Scientist: The target is a bacterial HTH deoR-type domain-containing protein, or possibly one domain of it: MDMTVWLEYFVEGLTAQLAEVRERGEQAIRRDMLVKEHMLSDRQARALAHILEHGSLTIKDFEGLCPDVNRRSLQRDLKTMVDLGLIVTEGETHQLCYRLAEGN

The starting binder is a nanobody: QVQLVESGGGLVRPGGSLRLSCAASGSIVSDLAMGWYRQAPGKQRELVARILSSGRTQYADSVKGRFTISRDNAKNAVYLQMNSLKPEDTAVYYCNAVRAGRIRLDYWGQGTQVTVSS

Folding the sequences together gives this model.
């Protein structure tokens, strides 16, 4: 293998890894700022982290994040986050999901 | 569209009390998350108290037990009762309203000065 081609592969790989680390760091900072600003509970912070990483959250996703908590309590957690203007509902009854509200 | 007017600030001695008022127009306060923020010189604006549309309240740790937020739907106003005031409570206090939705909208008053000094 030509030394030049190997170096190009190495630089490309390192660049991609550095970009991923920076993105994860920026996302963690954004999450922490929103958690502090809105005085979110530990469960609500988990929900926010999921939304920031995956784009959306369903109640089934939230139950998976907090398996020892009943659905009614988790729904109340999400309603508080909606009322705070942090997240919004999208979709209909069986396809309902939560996304970050624009402006956050 | 939503307009907020604060009142009730002033000069008070340590241990004293003040009641801040925030009159709203352009929306009913029970549809909004309403709150009070404060900003001291050289510091970032910080949340003091919030009342959600449901009526649930939240307080910063530094004011718990001393400050009480309340809502009067008939007057379309929100209040902050501040008791046992300390010099570190000195700041400009701002009323804030949040309209939840796909696009979060924040509305701010112009602020009212609270000074706690001997």
């Amino acid at each position: 293998m030509d030394m030049t081609v190997w170096l190009e592969y190495f630089v490309e790989g390192l660049t991609a890894q550095l970009a991923e680390v920076r993105e994860r760091g920026e996302q963690a900072i954004r999450r922490d700022m929103l958690v502090k600003e809105h005085m979110l509970s530990d469960r609500q912070a988990r929900a926010l982290a999921h939304i920031l990483e995956h784009g959306s959250l369903t109640i089934k996703d939230f139950e998976g994040l907090c398996p020892d908590v009943n659905r009614r309590s988790l729904q109340r957690d999400l309603k508080t986050m909606v009322d705070l203007g942090l997240i919004v509902t999208e979709g209909e009854t069986h396809q309902l999901c939560y996304r970050l509200a624009e402006g956050n | 569209q939503v307009q907020l007017v604060e009142s009730g600030g002033g000069l008070v001695r340590p241990g004293g009390s003040l009641r801040l008022s925030c009159a709203a127009s352009g929306s009913i306060v029970s549809d909004l998350a309403m709150g009070w923020y404060r900003q001291a010189p050289g510091k970032q604006r910080e949340l003091v108290a919030r009342i959600l549309s449901s009526g649930r309240t939240q307080y910063a740790d530094s004011v718990k037990g001393r400050f009480t937020i309340s809502r009067d739907n008939a007057k379309n106003a929100v209040y902050l009762q501040m008791n046992s005031l300390k010099p570190e409570d000195t700041a400009v206090y701002y009323c804030n309203a949040v309209r939840a939705g796909r696009i979060r909208l924040d509305y701010w008053g112009q602020g009212t000065q609270v000074t706690v000094s001997s």

Where do they meet?

Colleague: On a patch of target helices and loops, with a strand alongside. Every structure and binding effect here is computed, not measured. Numbering runs sequentially along each chain, without an antibody scheme.

The binder's framework residue L47 rests against target M39. In CDR2, R50 hydrogen-bonds to the backbone of target E37 and joins L52 against target L84, while R56 hydrogen-bonds to target T80. In CDR3, R102 and R104 pair their backbones with that of target E102, which also forms a salt bridge with R102 and touches I103. Binder R104 also lies against target G85 and hydrogen-bonds to the backbone of target L84.

Scientist: The first trial combines the binder substitutions S53T, R56S and R102Y. What happens?

Colleague: Predicted affinity is lower, and the variant cannot be placed with confidence. S53 only grazes target D83, but serine is much shorter than the R56 that reaches T80, and tyrosine cannot form R102's salt bridge. Any of the three could be responsible.

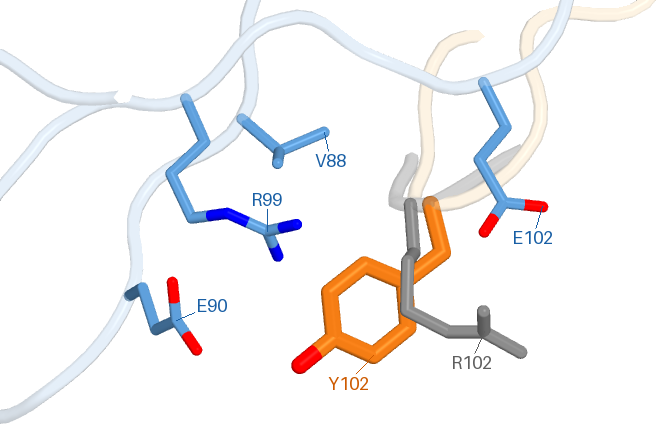
R102Y near target V88, E90 and E102, with the old side chain gray, the new one orange and target residues blue. Each close-up shows one of several predicted models, with close polar atoms joined by dashes; the text counts only contacts that most of the models share.

Scientist: What about D106R in CDR3?

Colleague: It is predicted to weaken binding, leaving no reliable pose. D106 has no lasting contact with the target, so the contacts don't explain this response to reversing its charge.

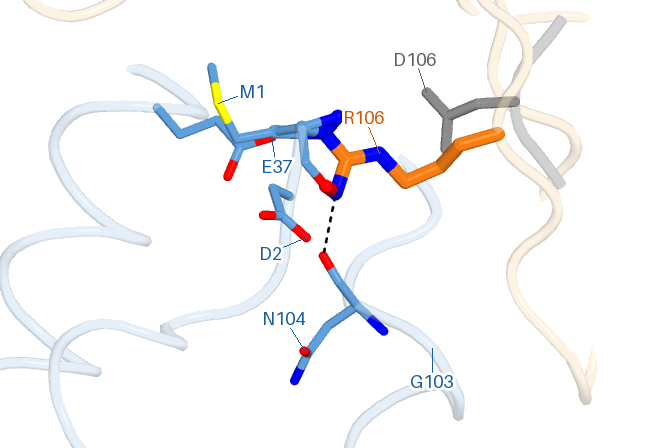
D106R with target E37, G103 and N104.

Scientist: And A33Y in CDR1?

Colleague: That is a predicted loss, with an uncertain pose. A33 just brushes target D83, and there may be too little room for an aromatic ring.

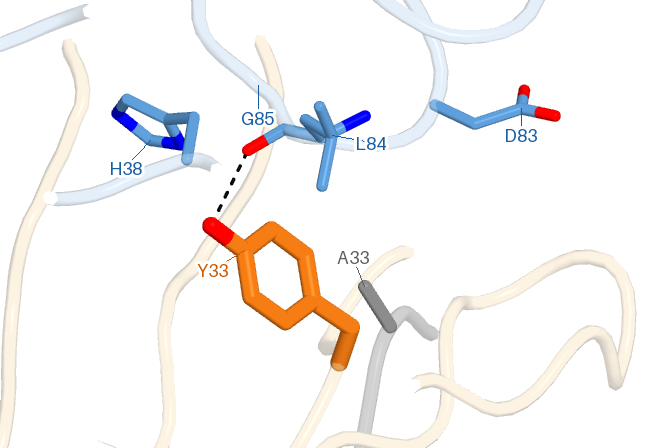
A33Y with target H38, D83 and L84.

Scientist: How does Y59F in CDR2 fare?

Colleague: It is predicted to be harmless but no improvement, so the starting design stays. Either ring only skims target M39, suggesting that the hydroxyl contributes little. Elsewhere, binder R56 now sits near target R76, another positive charge.

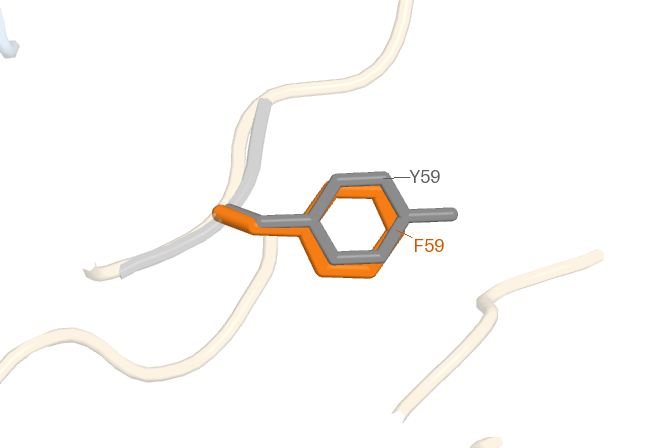
Y59F, with no target residue close enough to be drawn.

Scientist: What does I103T do in CDR3?

Colleague: Predicted affinity is higher, and this becomes the best design so far. Isoleucine simply rests against target E102, whereas threonine keeps that contact and adds a hydrogen bond. A hydroxyl plausibly suits this polar neighbor better than hydrocarbon alone. The predicted gain comes even though binder R102 loses its salt bridge to E102 and binder R56 lies near target R76.

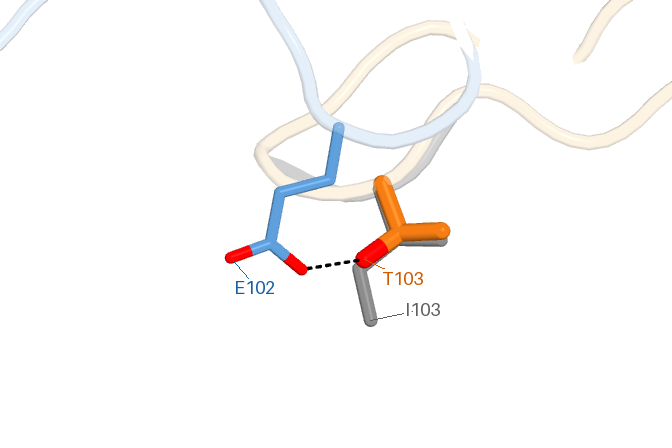
I103T beside target E102.

Scientist: With T103 in place, what about R104Q?

Colleague: It is predicted to bind much more weakly, and no dependable pose emerges. In the best design so far, R104 hydrogen-bonds to target H38 and to the backbones of L84 and E102. Glutamine retains the backbone atoms for pairing with E102, so the missing length or charge is the likelier cause.

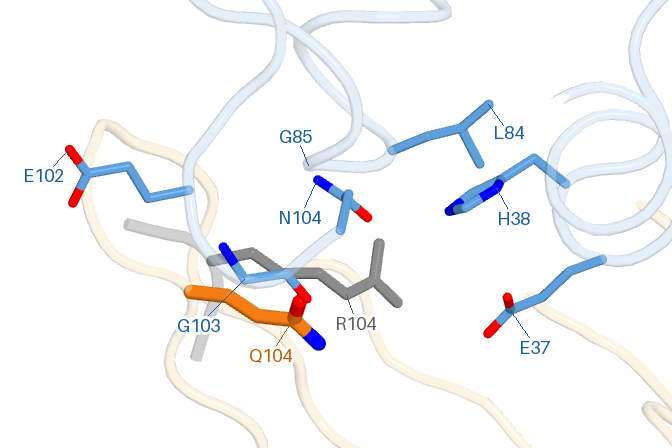
R104Q laid onto the earlier design's pose, with target H38, L84 and E102.

Scientist: And R50N?

Colleague: It is predicted to be harmful. Arginine reaches the backbone of target E37 with its tip and also lies against L84. Asparagine loses that hydrogen bond and hardly meets L84, probably because it is too short.

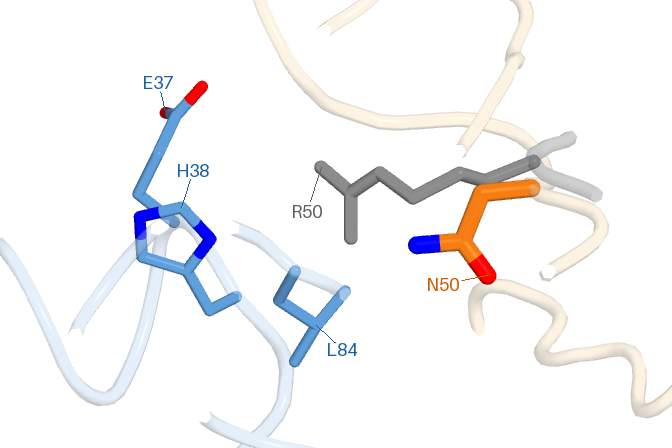
R50N with target E37, H38 and L84.

Scientist: What comes of R56E?

Colleague: A large predicted gain, making this the best design so far. Glutamate keeps the hydrogen bond to target T80 and removes the positive charge next to target R76, so relief of repulsion is a reasonable inference. Other contacts shift too. Binder Q58 now hydrogen-bonds to the backbone of target H38 and leans on M39, while binder R104 trades its bond to the L84 backbone for one to target N104.

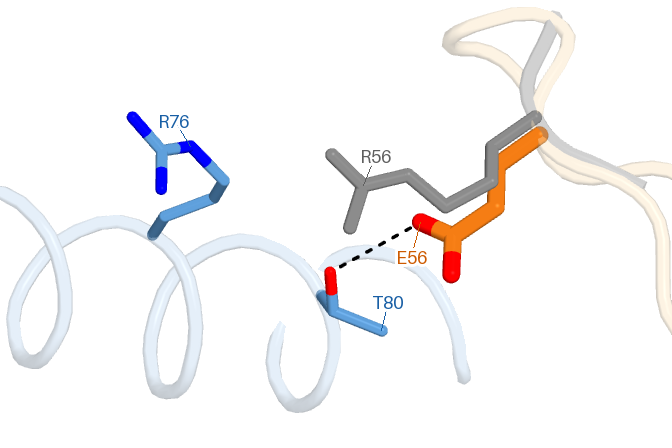
R56E with target R76 and T80.

Scientist: Carrying E56 and T103 forward, what about G101P, T103R and R104K together?

Colleague: Predicted affinity is far lower, with no trustworthy pose. Binder G101 lightly touches target V88 and A101, T103 hydrogen-bonds to target E102, and R104 bonds to target H38 and N104. Proline could distort the loop, and arginine removes the hydroxyl at 103, but the three effects cannot be separated.

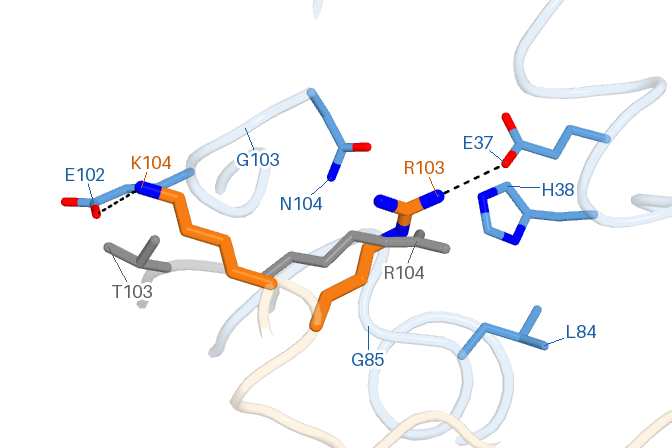
R104K and T103R with target H38, E102 and N104.

Scientist: And E56R, R102E and D106N?

Colleague: They are predicted to weaken binding greatly, and the placement is unreliable. E56R undoes a substitution predicted to help. R102E puts an acid where the binder's backbone pairs with target E102, which may cause repulsion. D106 has no steady contact to lose. Individual shares remain unknown.

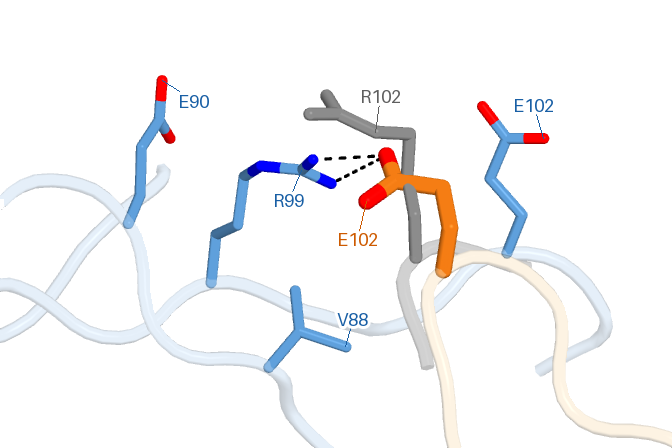
R102E with target V88, E90 and E102.

Scientist: What about V98A alone, in CDR3?

Colleague: The predicted loss is large, and the pose becomes uncertain. V98 makes only faint contact with target L84 and G85, which hardly explains so much. Valine may help support the shape of CDR3.

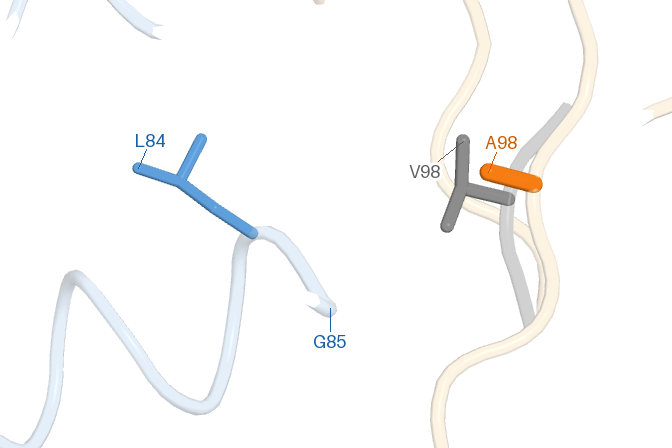
V98A with target L84 and G85.

Scientist: How do R50S, E56D and Y59A fare in CDR2?

Colleague: This variant is predicted to bind far more weakly and cannot be positioned reliably. In the best design so far, R50 bonds to the backbone of target E37, forms a salt bridge with its side chain and touches L84. Serine lacks that reach and charge. Aspartate may fall short of target T80, and alanine removes the ring skimming M39. None can be blamed alone.

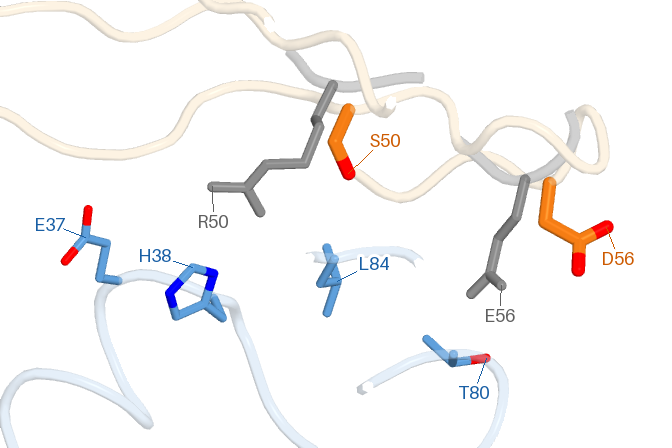
R50S and E56D with target E37, T80 and L84.

Scientist: What does S53T do by itself?

Colleague: Predicted affinity is much lower. Both side chains only graze target D83, but binder L52 loses its contact with D83, and Q58 loses its bond to the H38 backbone. Binder R104 switches from target N104 back to the L84 backbone. The extra methyl group may nudge CDR2 out of position.

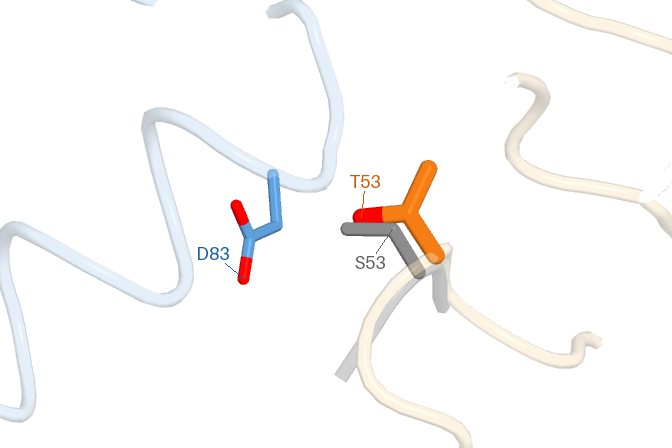
S53T beside target D83.

Scientist: And A100G, G101N and R104H?

Colleague: Together they are predicted to be very harmful, with no credible pose. Binder A100 brushes target V82 and G85, and G101 brushes target V88 and A101. Moving the glycine could reshape the loop, while histidine, shorter than arginine and mostly neutral, may miss target H38 and N104. These possibilities aren't separated.

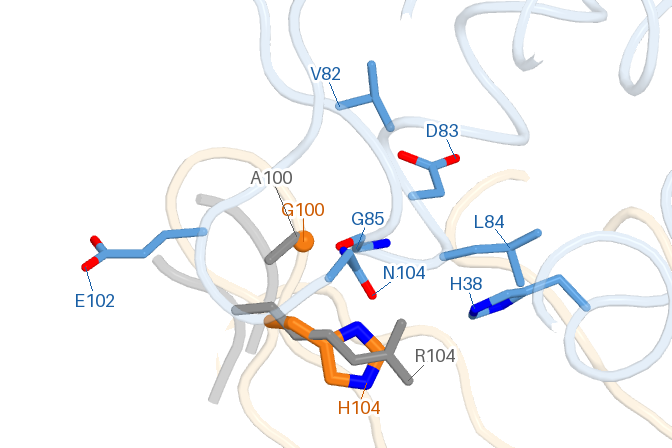
R104H and A100G with target H38, V82, G85 and N104.

Scientist: What about I28S in CDR1, with R104K and D106H?

Colleague: They are predicted to strengthen binding, and all three enter the best design so far. Lysine keeps the hydrogen bonds to target H38 and N104 and the backbone pairing with E102, and it also settles against G85. Positions 28 and 106 make no steady contact before or after. Lysine has the visible contact change, but the credit belongs to the set. Its fit here suggests that R104K alone does not account for the predicted loss alongside G101P and T103R.

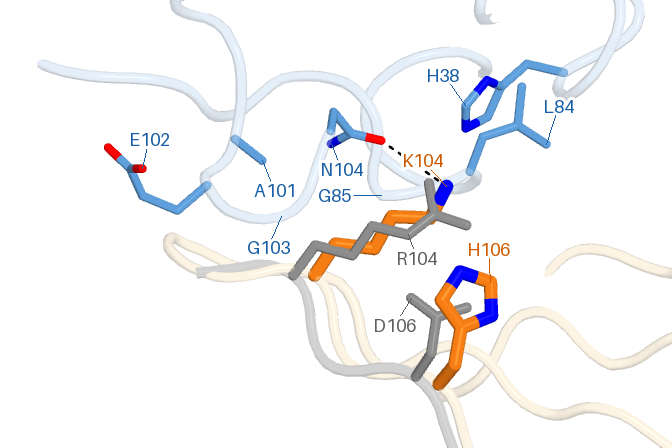
R104K and D106H with target H38, G85, E102 and N104.

Scientist: On that design, what does S54T do in CDR2?

Colleague: It is predicted to bind more weakly. Serine grazes target D83, and threonine also brushes K79, but binder L52 loses its contact with D83. As at position 53, an added methyl may displace the loop.

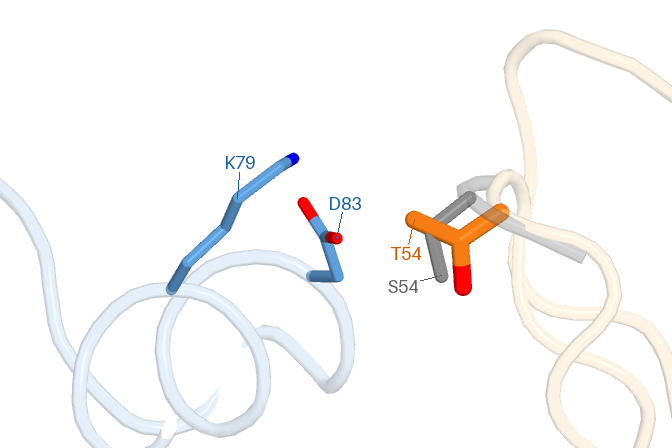
S54T with target K79 and D83.

Scientist: And Q58W?

Colleague: That brings a large predicted loss. Tryptophan still lies against target M39 but loses glutamine's hydrogen bond to the H38 backbone. Binder L47 comes away from M39, and R50 shifts its bond from the backbone of E37 to that of H38. The bulky ring seems to disturb its neighbors.

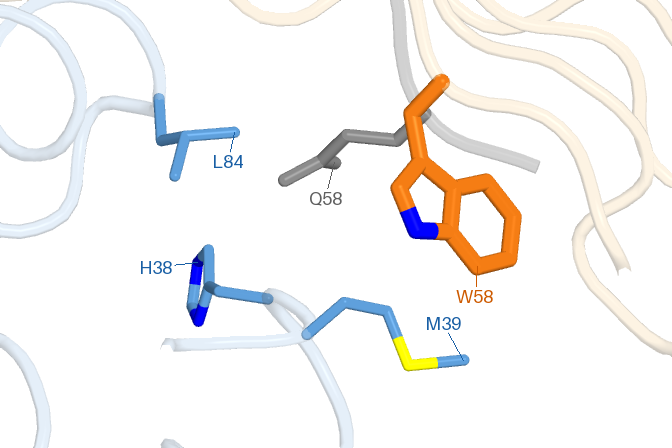
Q58W with target H38, M39 and L84.

Scientist: What happens with R50K, Y59T and G101K?

Colleague: Predicted affinity falls sharply, and the pose is in doubt. Lysine keeps the charge at 50 but lacks arginine's broad, flat tip, so it may not reproduce the contacts with target E37 and L84. The other substitutions alter light contacts with target M39, V88 and A101. No single cause is established.

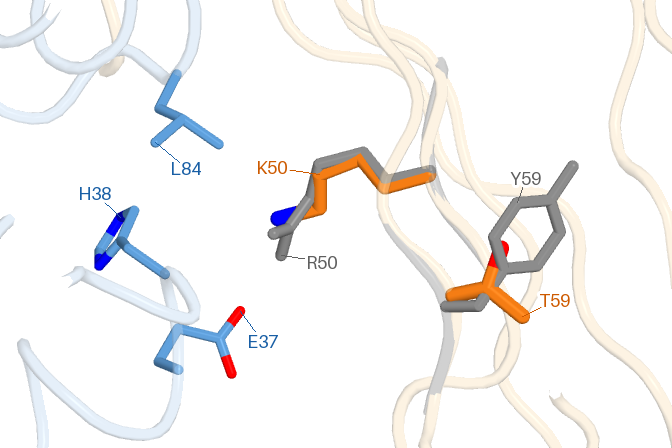
R50K and Y59T laid onto the earlier design's pose, with target E37, H38 and L84.

Scientist: And S53D?

Colleague: It is predicted to weaken binding. Where serine hardly touches target D83, aspartate presses against it, putting like charges together. Repulsion probably contributes, but neutral threonine also brings a predicted loss, so size or loop geometry may matter too.

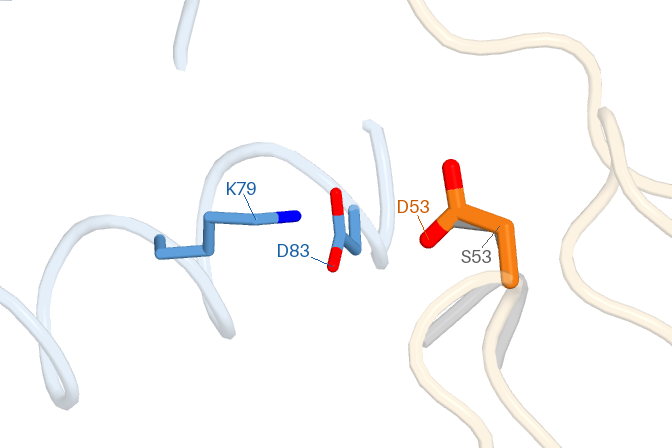
S53D with target K79 and D83.

Scientist: Which design is best overall?

Colleague: The one carrying I28S, R56E, I103T, R104K and D106H. It is predicted to bind far more tightly than the start, with a confidently modelled interface in which binder R102 forms a salt bridge with target E90.

Its sequence is: QVQLVESGGGLVRPGGSLRLSCAASGSSVSDLAMGWYRQAPGKQRELVARILSSGETQYADSVKGRFTISRDNAKNAVYLQMNSLKPEDTAVYYCNAVRAGRTKLHYWGQGTQVTVSS

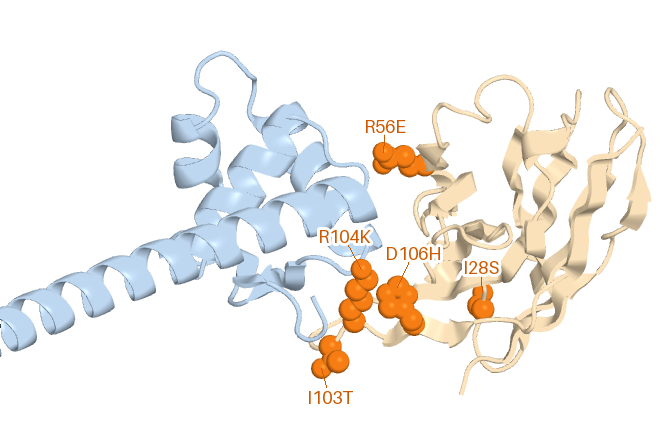
The whole final complex, with the target pale blue, the binder pale orange and side chains that differ from the start as orange spheres.

Scientist: So what does this target want from a binder?

Colleague: The predictions favor nonpolar contact framed by well-placed hydrogen bonds. Binder L47 meets target M39, and L52 meets D83 and L84. Position 50 favors arginine, reaching the E37 backbone, and 58 favors glutamine, reaching the H38 backbone. At 56, glutamate bonds to T80 without bringing positive charge near R76.

In CDR3, they favor backbone pairing with target E102 through binder positions 102 and 104, with arginine at 102 and a hydroxyl-bearing threonine between them. Position 104 suits a long, positive side chain, lysine or arginine, reaching target H38 and N104.

They argue against large rings at 33 or 58, replacing the small serines at 53 and 54 with threonine, an acid next to target D83, arginine at 106, and shortening R50 or V98. Even positions that hardly touch the target can carry a large predicted cost when changed.